# Side-chain replacements in a minibinder against a DUF2283 protein

The target was a DUF2283 domain-containing protein from Gemmatimonadaceae, possibly just one domain of it: MKWTYDPSVDALMITLLPGKRSKRAEELRPGLICDFDAAGHPISIEILEASSHLPLKNLERLPLPGVMLTLLEASRRAGLDPATLRQQIHNKRLRATKRRREWWVDPSALQDYLDSRAPQGRRNGRKNSARRPVTY

The starting binder had 82 residues: DPPVSPEAARFYEQLFSLIAEILSLFFGPKEVEEAMLKIYERMAENDPDFRAFMRSKGYDPDSDEGREYILERLREVRRRRR

Structure prediction before any mutation:
């Protein structure tokens, strides 16, 4: 599940089922739009005028139940290679859940990992991890 | 009806609970109920595995009985928020 807030239009998008193609979009009520796939599964929710319903600053600062990052999103937030994070999941240093052949990371688990991530002891802090060449 | 695996049952239960929790952050109880009923109707109309799941829970997907399933999901969300 992924949350994306666009402040230019005050719209919050919540992706429930990533990688699914929308067959139909339906306004469930004014300002609440749900996209469905061909099987009628809700795949995304969009909330218009999102700040009129809830202070988005508070949402962005607090972990929400069921807000999960893909491995790619977690890597971008951490400034690390996705393969590095995948190795840490395998080593059980980063908690994650595999669903539909995709790794999902709780933002708090990512923060716990980053907070506990050892700098390479004799190297200044985390510079070595951040300075390693990552060519994508 | 197709068989209802434990994995499919968990998926449907978790999906509705998750959506109810999310919508309850932004909307009042009547608005959440209305939205959840529309989502339920799209699944009941188009997903034979979901229809089998609903019958396994004792609800007729061709009737208004799905409303009670949705109401119970909302009661569970409200109990957790207290």
């Amino acid at each position: 599940m992924k949350w994306t807030y666009d402040p230019s239009v005050d719209a919050l998008m919540i992706t429930l089922l990533p990688g699914k193609r929308s067959k139909r979009a339906e306004e469930l009520r004014p300002g609440l739009i749900c996209d469905f796939d061909a099987a009628g599964h809700p795949i995304s929710i969009e909330i218009l005028e999102a700040s009129s319903h809830l202070p988005l600053k508070n949402l962005e600062r607090l972990p929400l139940p069921g807000v999960m990052l893909t491995l790619l999103e977690a890597s971008r937030r951490a400034g690390l290679d996705p393969a590095t994070l995948r190795q840490q999941i395998h080593n059980k240093r980063l908690r994650a859940t595999k669903r539909r052949r995709e790794w999902w990371v709780d933002p708090s688990a990512l923060q716990d990992y980053l907070d506990s991530r050892a700098p390479q002891g004799r190297r200044n802090g985390r510079k070595n991890s951040a300075r390693r060449p990552v060519t994508y | 009806d197709p068989p209802v695996s434990p994995e499919a049952a968990r998926f449907y239960e978790q999906l509705f609970s998750l959506i109810a929790e999310i919508l309850s952050l932004f909307f009042g109880p009547k608005e959440v109920e209305e939205a959840m009923l529309k989502i339920y109707e799209r699944m009941a109309e188009n997903d034979p595995d979901f229809r089998a799941f609903m019958r396994s829970k004792g609800y007729d997907p061709d009737s208004d009985e799905g409303r009670e399933y949705i109401l119970e999901r909302l009661r569970e969300v409200r109990r957790r928020r207290r």

The site was largely a hydrophobic strand surface, including target W3, L12, I14, L28, L32, I45 and I47, bordered by target E26, R29, H41 and H53. The binder covered it with its first two helices and adjoining loops. Every structure and binding outcome here was computed rather than measured.

## Q14→R/F26→Y/K38→L

Binder Q14 had no steady contact, F26 sat among target W3, L12, I47, H53, L54 and L59, and K38 hydrogen-bonded to the backbone of target L28. The verdict on this mutant was sharply reduced predicted binding. No reliable pose emerged. A hydroxyl in a greasy pocket and the loss of lysine's amine were both plausible causes.

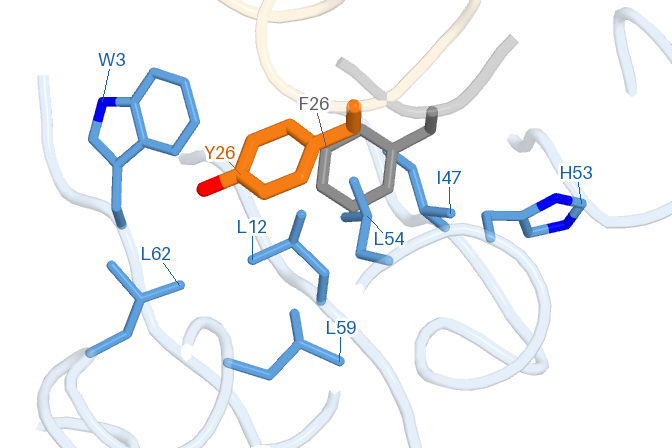
F26→Y near target W3, L12, I47 and H53, with the old side chain gray, the new one orange and target residues blue. These views use one predicted model apiece and draw its polar contacts as dashes; the discussion ignores those that don't recur across predictions.

## F27→S/A35→D/K38→S

Binder F27, in the loop after helix 1, lay against target R29, L32, I47 and H53, while A35 and K38 met target L28. For this binder, the combination was predicted to hinder binding severely. Its placement was uncertain, but removing a ring and putting a carboxylate beside leucine probably suited this surface poorly.

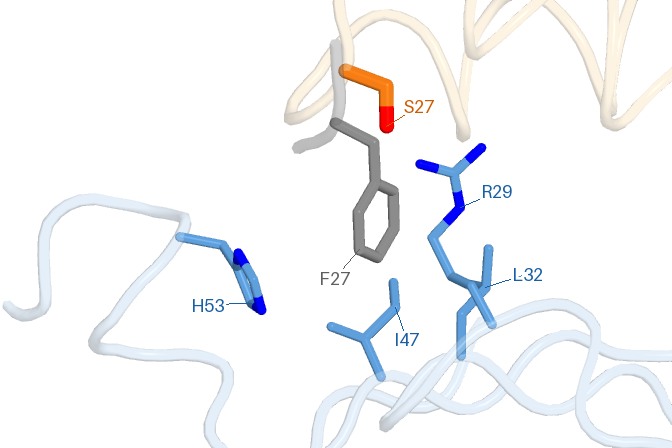
F27→S with target R29, L32, I47 and H53.

## F27→Y/A35→V/D47→S

Binder F27 and A35 had the contacts just described, and D47, beyond helix 2, hydrogen-bonded to target H41. The way I saw it, this was a predicted gain for binding, and it became the best design so far.

Y27 kept target R29, L32 and H53 but left I47, and V35 moved onto R29 and L32. S47 bonded to target H41 and the A39 backbone, while binder Y12 also bonded to H41. The added hydrogen bonds may have outweighed some lost packing elsewhere, though no replacement could be credited alone.

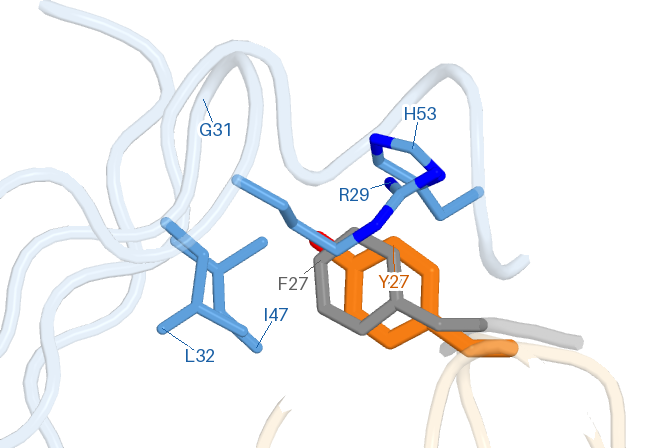
F27→Y with target R29, L32, I47 and H53.

## F26→N/E31→Q/M43→Q

Binder F26 occupied its hydrophobic pocket, E31 leaned on target R29, and M43 covered target P42. The computed verdict was greatly reduced binding. There was no trustworthy pose to inspect, but exchanging two hydrophobic side chains for amides likely gave up useful burial.

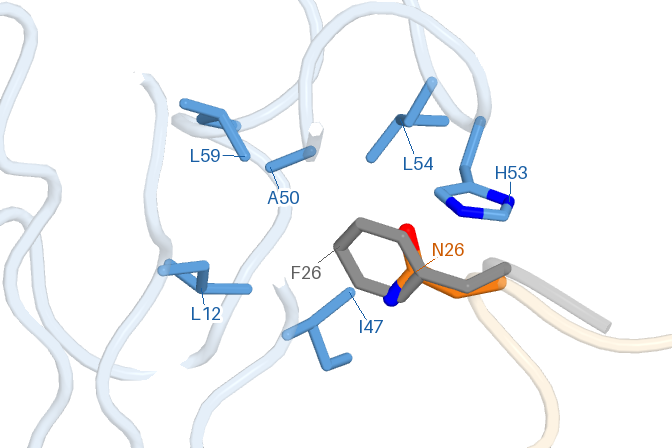
F26→N laid onto the earlier pose, with target L12, I47, H53 and L54.

## L15→Y/E34→Q/R42→Q

Binder L15 touched target P42, E34 grazed L28 and R29, and R42 formed a salt bridge with target E26. For this binder, the set was about binding-neutral in the prediction and was not kept.

Y15 added target L17 and a hydrogen bond to the P42 backbone, Q34 had no steady partner, and Q42 traded the salt bridge for a hydrogen bond to target R24. Gains and losses may have cancelled.

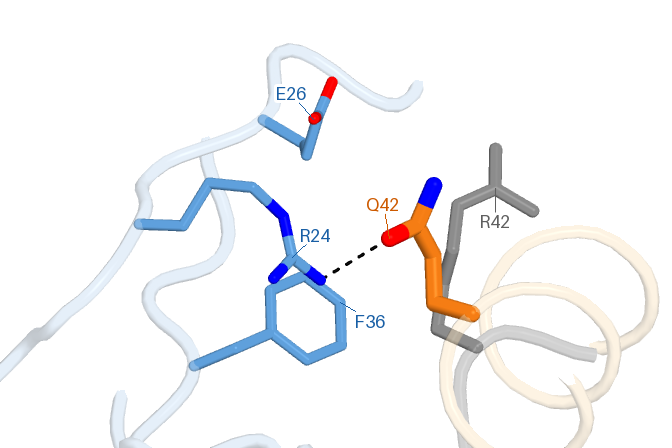
R42→Q with target R24, E26 and F36.

## I19→A

Binder I19, in helix 1, rested on target L16 and I45. As I read the prediction, this was a loss for binding. Alanine only brushed target M1. Although binder L15 picked up L16, that apparently did not make up for isoleucine's packing in this background.

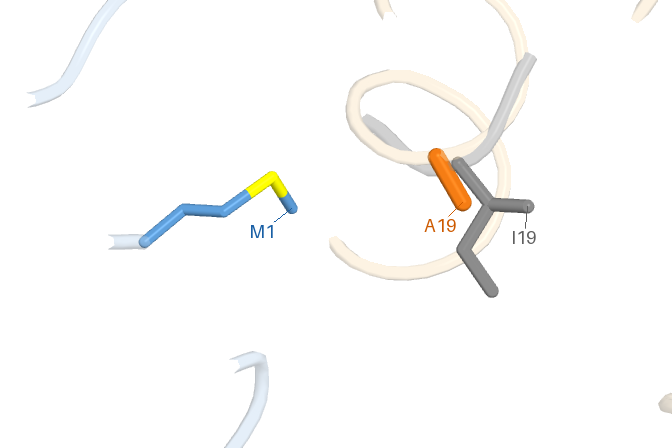
I19→A near target M1, with the old binder laid onto the new pose.

## F11→M/L25→F/F26→Y

Binder F11 touched target L17, L25 touched L62, and F26 filled its pocket. The verdict was reduced predicted binding.

M11 kept target L17, and F25 reached R61 as well as L62. Y26 stayed in the pocket but lost L59, and binder S47 lost its bond to the target A39 backbone. Tyrosine could therefore fit, though its hydroxyl may have been costly to bury.

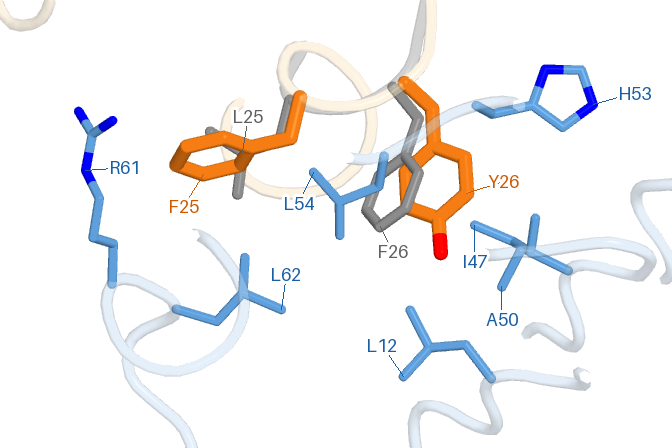
F26→Y/L25→F with target L12, I47, H53, L54, R61 and L62.

## Y12→T/L25→R/E31→D

Binder Y12 hydrogen-bonded to target H41, L25 lay on L62, and E31 met R29. For this binder, the replacements hindered modelled binding.

T12 lost steady contact, R25 only skimmed target H53, and S47 lost its bond to the target A39 backbone. D31 gained a salt bridge with target R29, seemingly too little compensation.

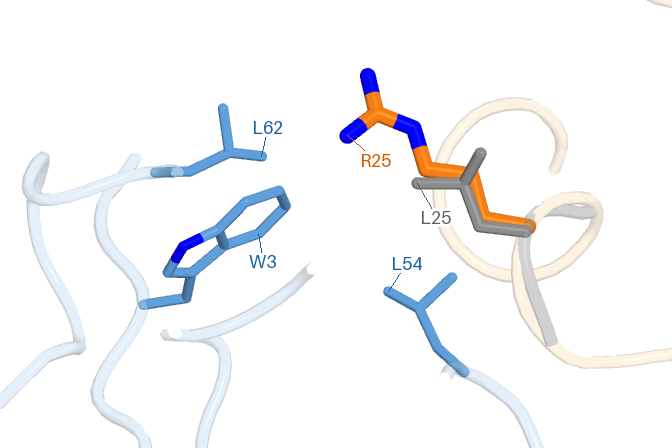
L25→R with target W3, L54 and L62.

## I22→W/F26→Q/E34→D

Binder I22, in helix 1, contacted target M1 and I14, F26 sat a turn along in its pocket, and E34 grazed target L28 and R29. To my eye, this was a large predicted loss for binding. The mutant had no dependable pose. Crowding at 22 or a polar amide at 26 could have been responsible.

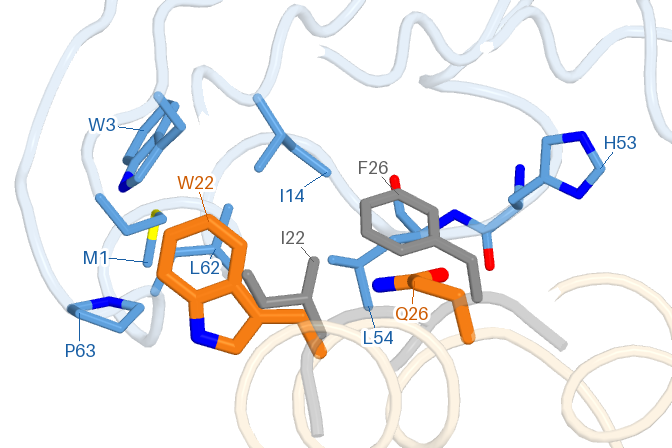
F26→Q/I22→W laid onto the earlier pose, with target M1, W3, I14, H53 and L54.

## I22→A

Here the only change was at binder I22, against target M1 and I14. The verdict was improved predicted binding, making this the best design so far. The pose shifted, and A22 settled against target W3. I inferred that a methyl group let helix 1 seat itself in a way that isoleucine had obstructed.

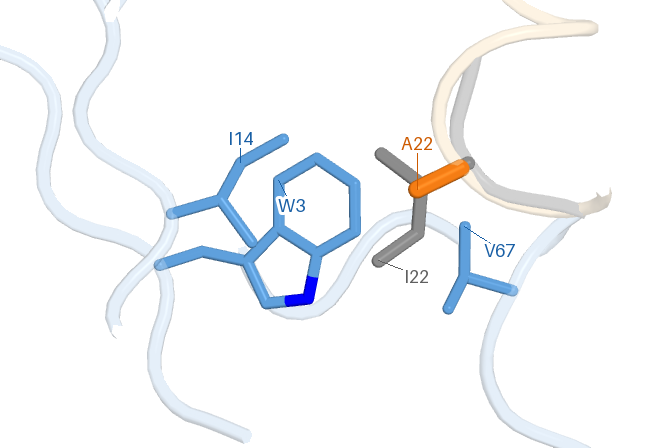
I22→A with target W3, I14 and V67, the old binder laid onto the new pose.

## I19→A/S63→G/R81→L

Binder I19 still touched target L16 and I45, while S63 and R81 had no steady contacts. For this binder, the trio was computed to be roughly binding-neutral and was not carried forward.

A19 kept target L16, and G63 and L81 stayed unengaged. The pose shifted again, with binder F11, L15 and L18 gaining target H41, L17 and L16, respectively. That repacking might explain why alanine was tolerated this time.

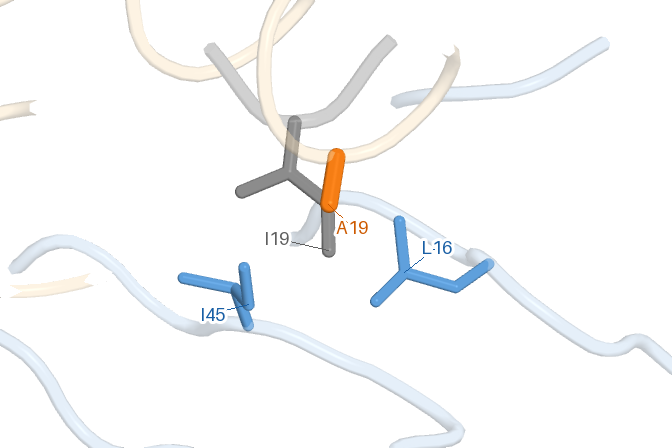
I19→A with target L16 and I45.

## E21→H/L25→E/M43→W

Binder E21 skimmed target G66, V67 and R77, L25 lay against L64 and V67, and M43 covered P42. The way I saw it, this was a heavy loss for predicted binding.

H21 had no steady partner, and E25 put a charge against target W3. W43 spread onto target H41, which lost its bond to binder S47. Burying the acid or disturbing that histidine could have been costly.

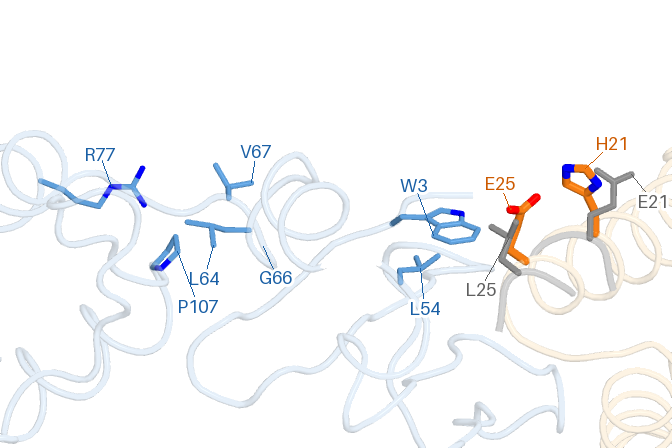
L25→E/E21→H with target W3, L64, G66, V67 and R77.

## L18→D/S24→F/R81→L

Binder L18 touched target M1, whereas S24 and R81 made no steady contact. The computed verdict was improved binding, and this became the best design so far.

D18 still touched target M1, F24 and L81 had no steady partners, and binder L25 gained target W3. Beyond that small addition, the contacts did not explain the result.

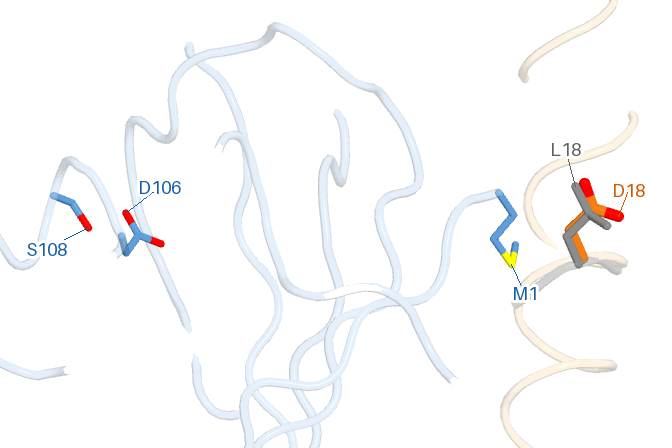
L18→D with target M1, D106 and S108.

## F11→Y/E31→Y/V35→F

Binder F11 met target L17, E31 met R29, and V35 lay on R29 and L32. For this binder, the mutant was predicted to hinder binding.

Y11 kept target L17, Y31 added L32 and a bond to the P30 backbone, and F35 added L28 and I45. However, binder Y27 lost target R29. The new rings may have crowded that corner, and the acid beside the arginine was gone.

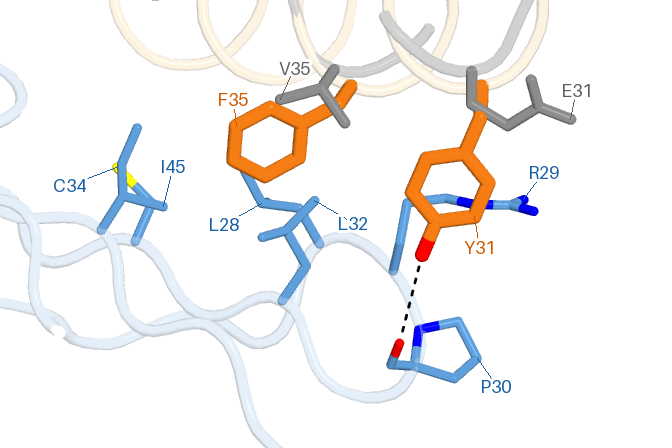
V35→F/E31→Y with target L28, R29, P30, L32 and I45.

## A22→Y

Binder A22 sat against target W3. As I read it, this replacement was a predicted loss for binding. Tyrosine reached target M1, W3, I14 and L62, but binder L25 and F26 both lost W3. The ring apparently made its contacts at its neighbors' expense.

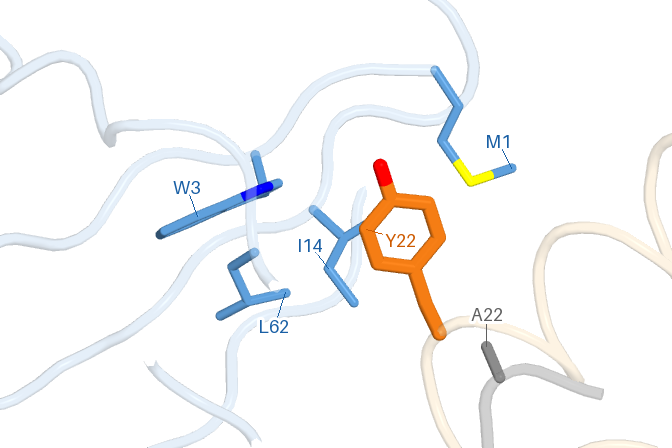
A22→Y with target M1, W3, I14 and L62.

## A22→V

This mutant put a smaller, branched side chain in place of the same alanine beside target W3. The verdict was reduced modelled binding. V22 touched target M1, I14 and L62, yet binder positions 22, 25 and 26 all lost W3, and I19 lost target I45. Even modest extra bulk seemed to unseat the helix.

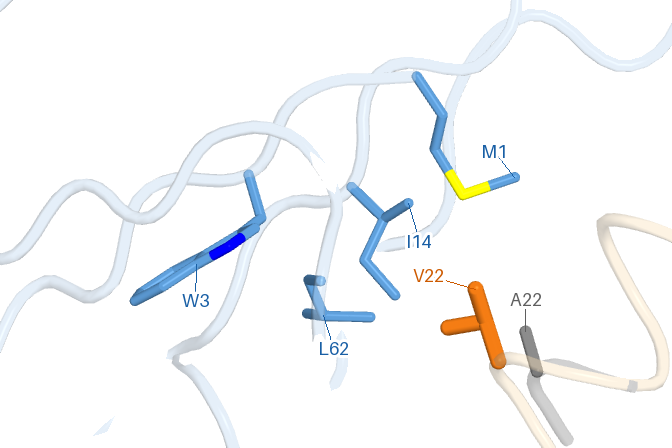
A22→V with target M1, W3, I14 and L62.

## P2→G

Binder P2, at the N-terminus, had no steady target contact. For this binder, the replacement was about binding-neutral in the prediction and was not kept. Glycine made no steady contact either, as expected away from the interface. Binder I19 and I39 lost target I45 and C34, respectively, at little apparent cost.

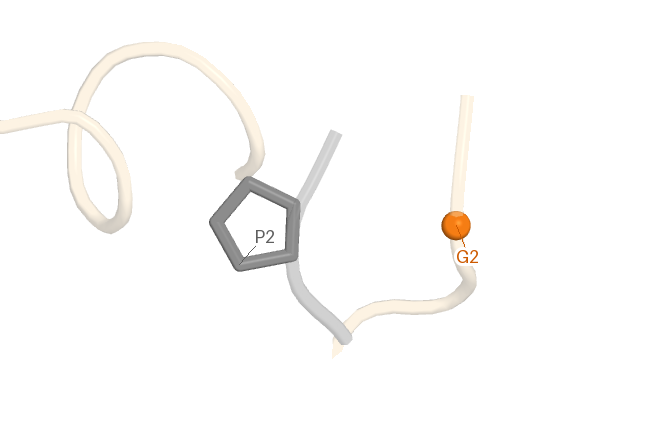
P2→G with the old binder laid onto the new pose and no target residue close enough to draw.

## A22→I/Y27→F/D49→E

Binder A22 touched target W3, Y27 lay on R29, L32 and H53, and D49 had no steady partner. To my eye, this was a loss for predicted binding.

I22 contacted target M1, W3 and I14, F27 regained I47, and E49 stayed unengaged. Binder S47 lost its bond to the target A39 backbone. Renewed bulk at 22 was my suspect, given the single replacements there, so this said little about F27.

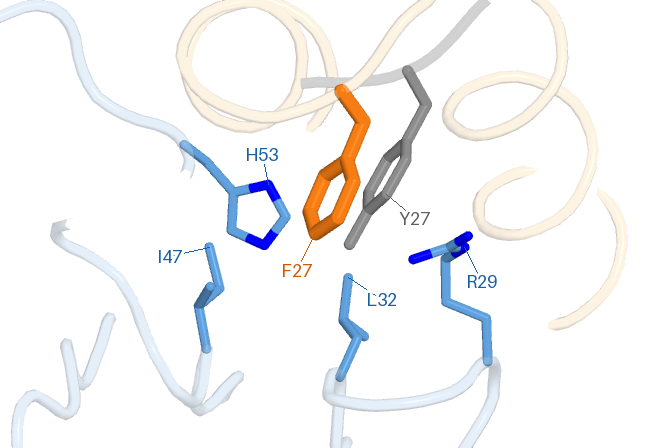
Y27→F with target R29, L32, I47 and H53.

## A22→M/E34→V/M43→F

Binder A22 met target W3, E34 now formed a salt bridge with R29, and M43 covered P42. The verdict was greatly reduced predicted binding.

M22 left target W3 for M1, I14 and I45, and V34 lost the salt bridge. F43 spread over target G40, H41 and P42, while binder Y12 lost H41. All three replacements could have contributed.

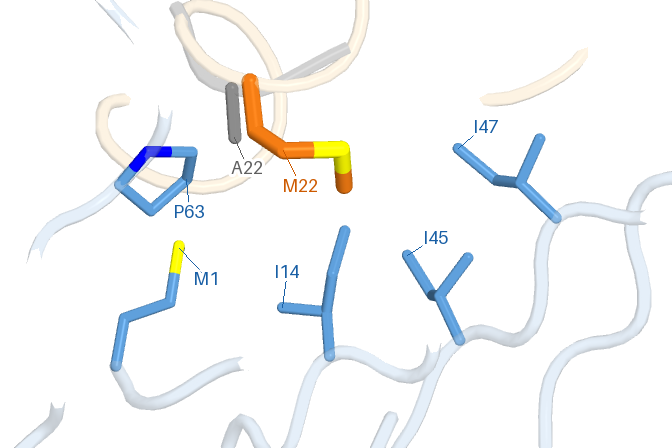
A22→M with target M1, I14, I45 and I47, the old binder laid onto the new pose.

## L18→D/I22→A/S24→F/F27→Y/A35→V/D47→S/R81→L

The best design overall carried these seven replacements: DPPVSPEAARFYEQLFSDIAEALFLFYGPKEVEEVMLKIYERMAENSPDFRAFMRSKGYDPDSDEGREYILERLREVRRRLR

It was predicted to bind far better than the starting binder, with a confidently modelled interface.

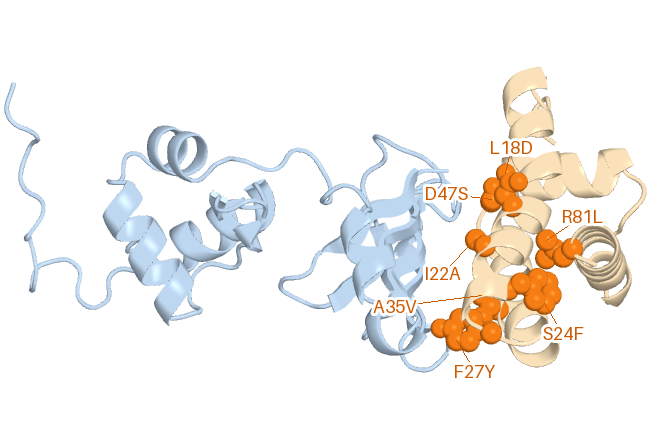
The final complex, with the target pale blue, the binder pale orange and side chains differing from the start as orange spheres.

## What the target wanted

The predictions favored a hydrophobic core with close-fitting side chains. The clearest lesson was alanine at binder position 22, against target W3: every larger residue fared worse, including isoleucine, valine and tyrosine compared singly. Around it, the preferred design had L25 on target W3 and F26 in the pocket of W3, L12, I47, H53 and L54. Binder I19 covered target L16 and I45, although its importance depended on the background.

Further along, the predictions favored an aromatic residue at binder 27 and valine at 35, both against target R29 and L32. Binder K38 and I39 covered target L28, and L15 and M43 covered P42. At the polar edges, binder Y12 and S47 hydrogen-bonded to target H41, E31 and E34 met R29, and R42 paired with E26, though glutamine at 34 and 42 was tolerated in one mutant.

Besides bulk at 22, the predictions argued against polar residues at binder 26, charges at 25, and large rings at 31, 35 or 43. Those warnings came from combined replacements, so they were less certain. Extra contacts alone were a poor guide, since larger side chains often touched more of the target while their neighbors lost contact.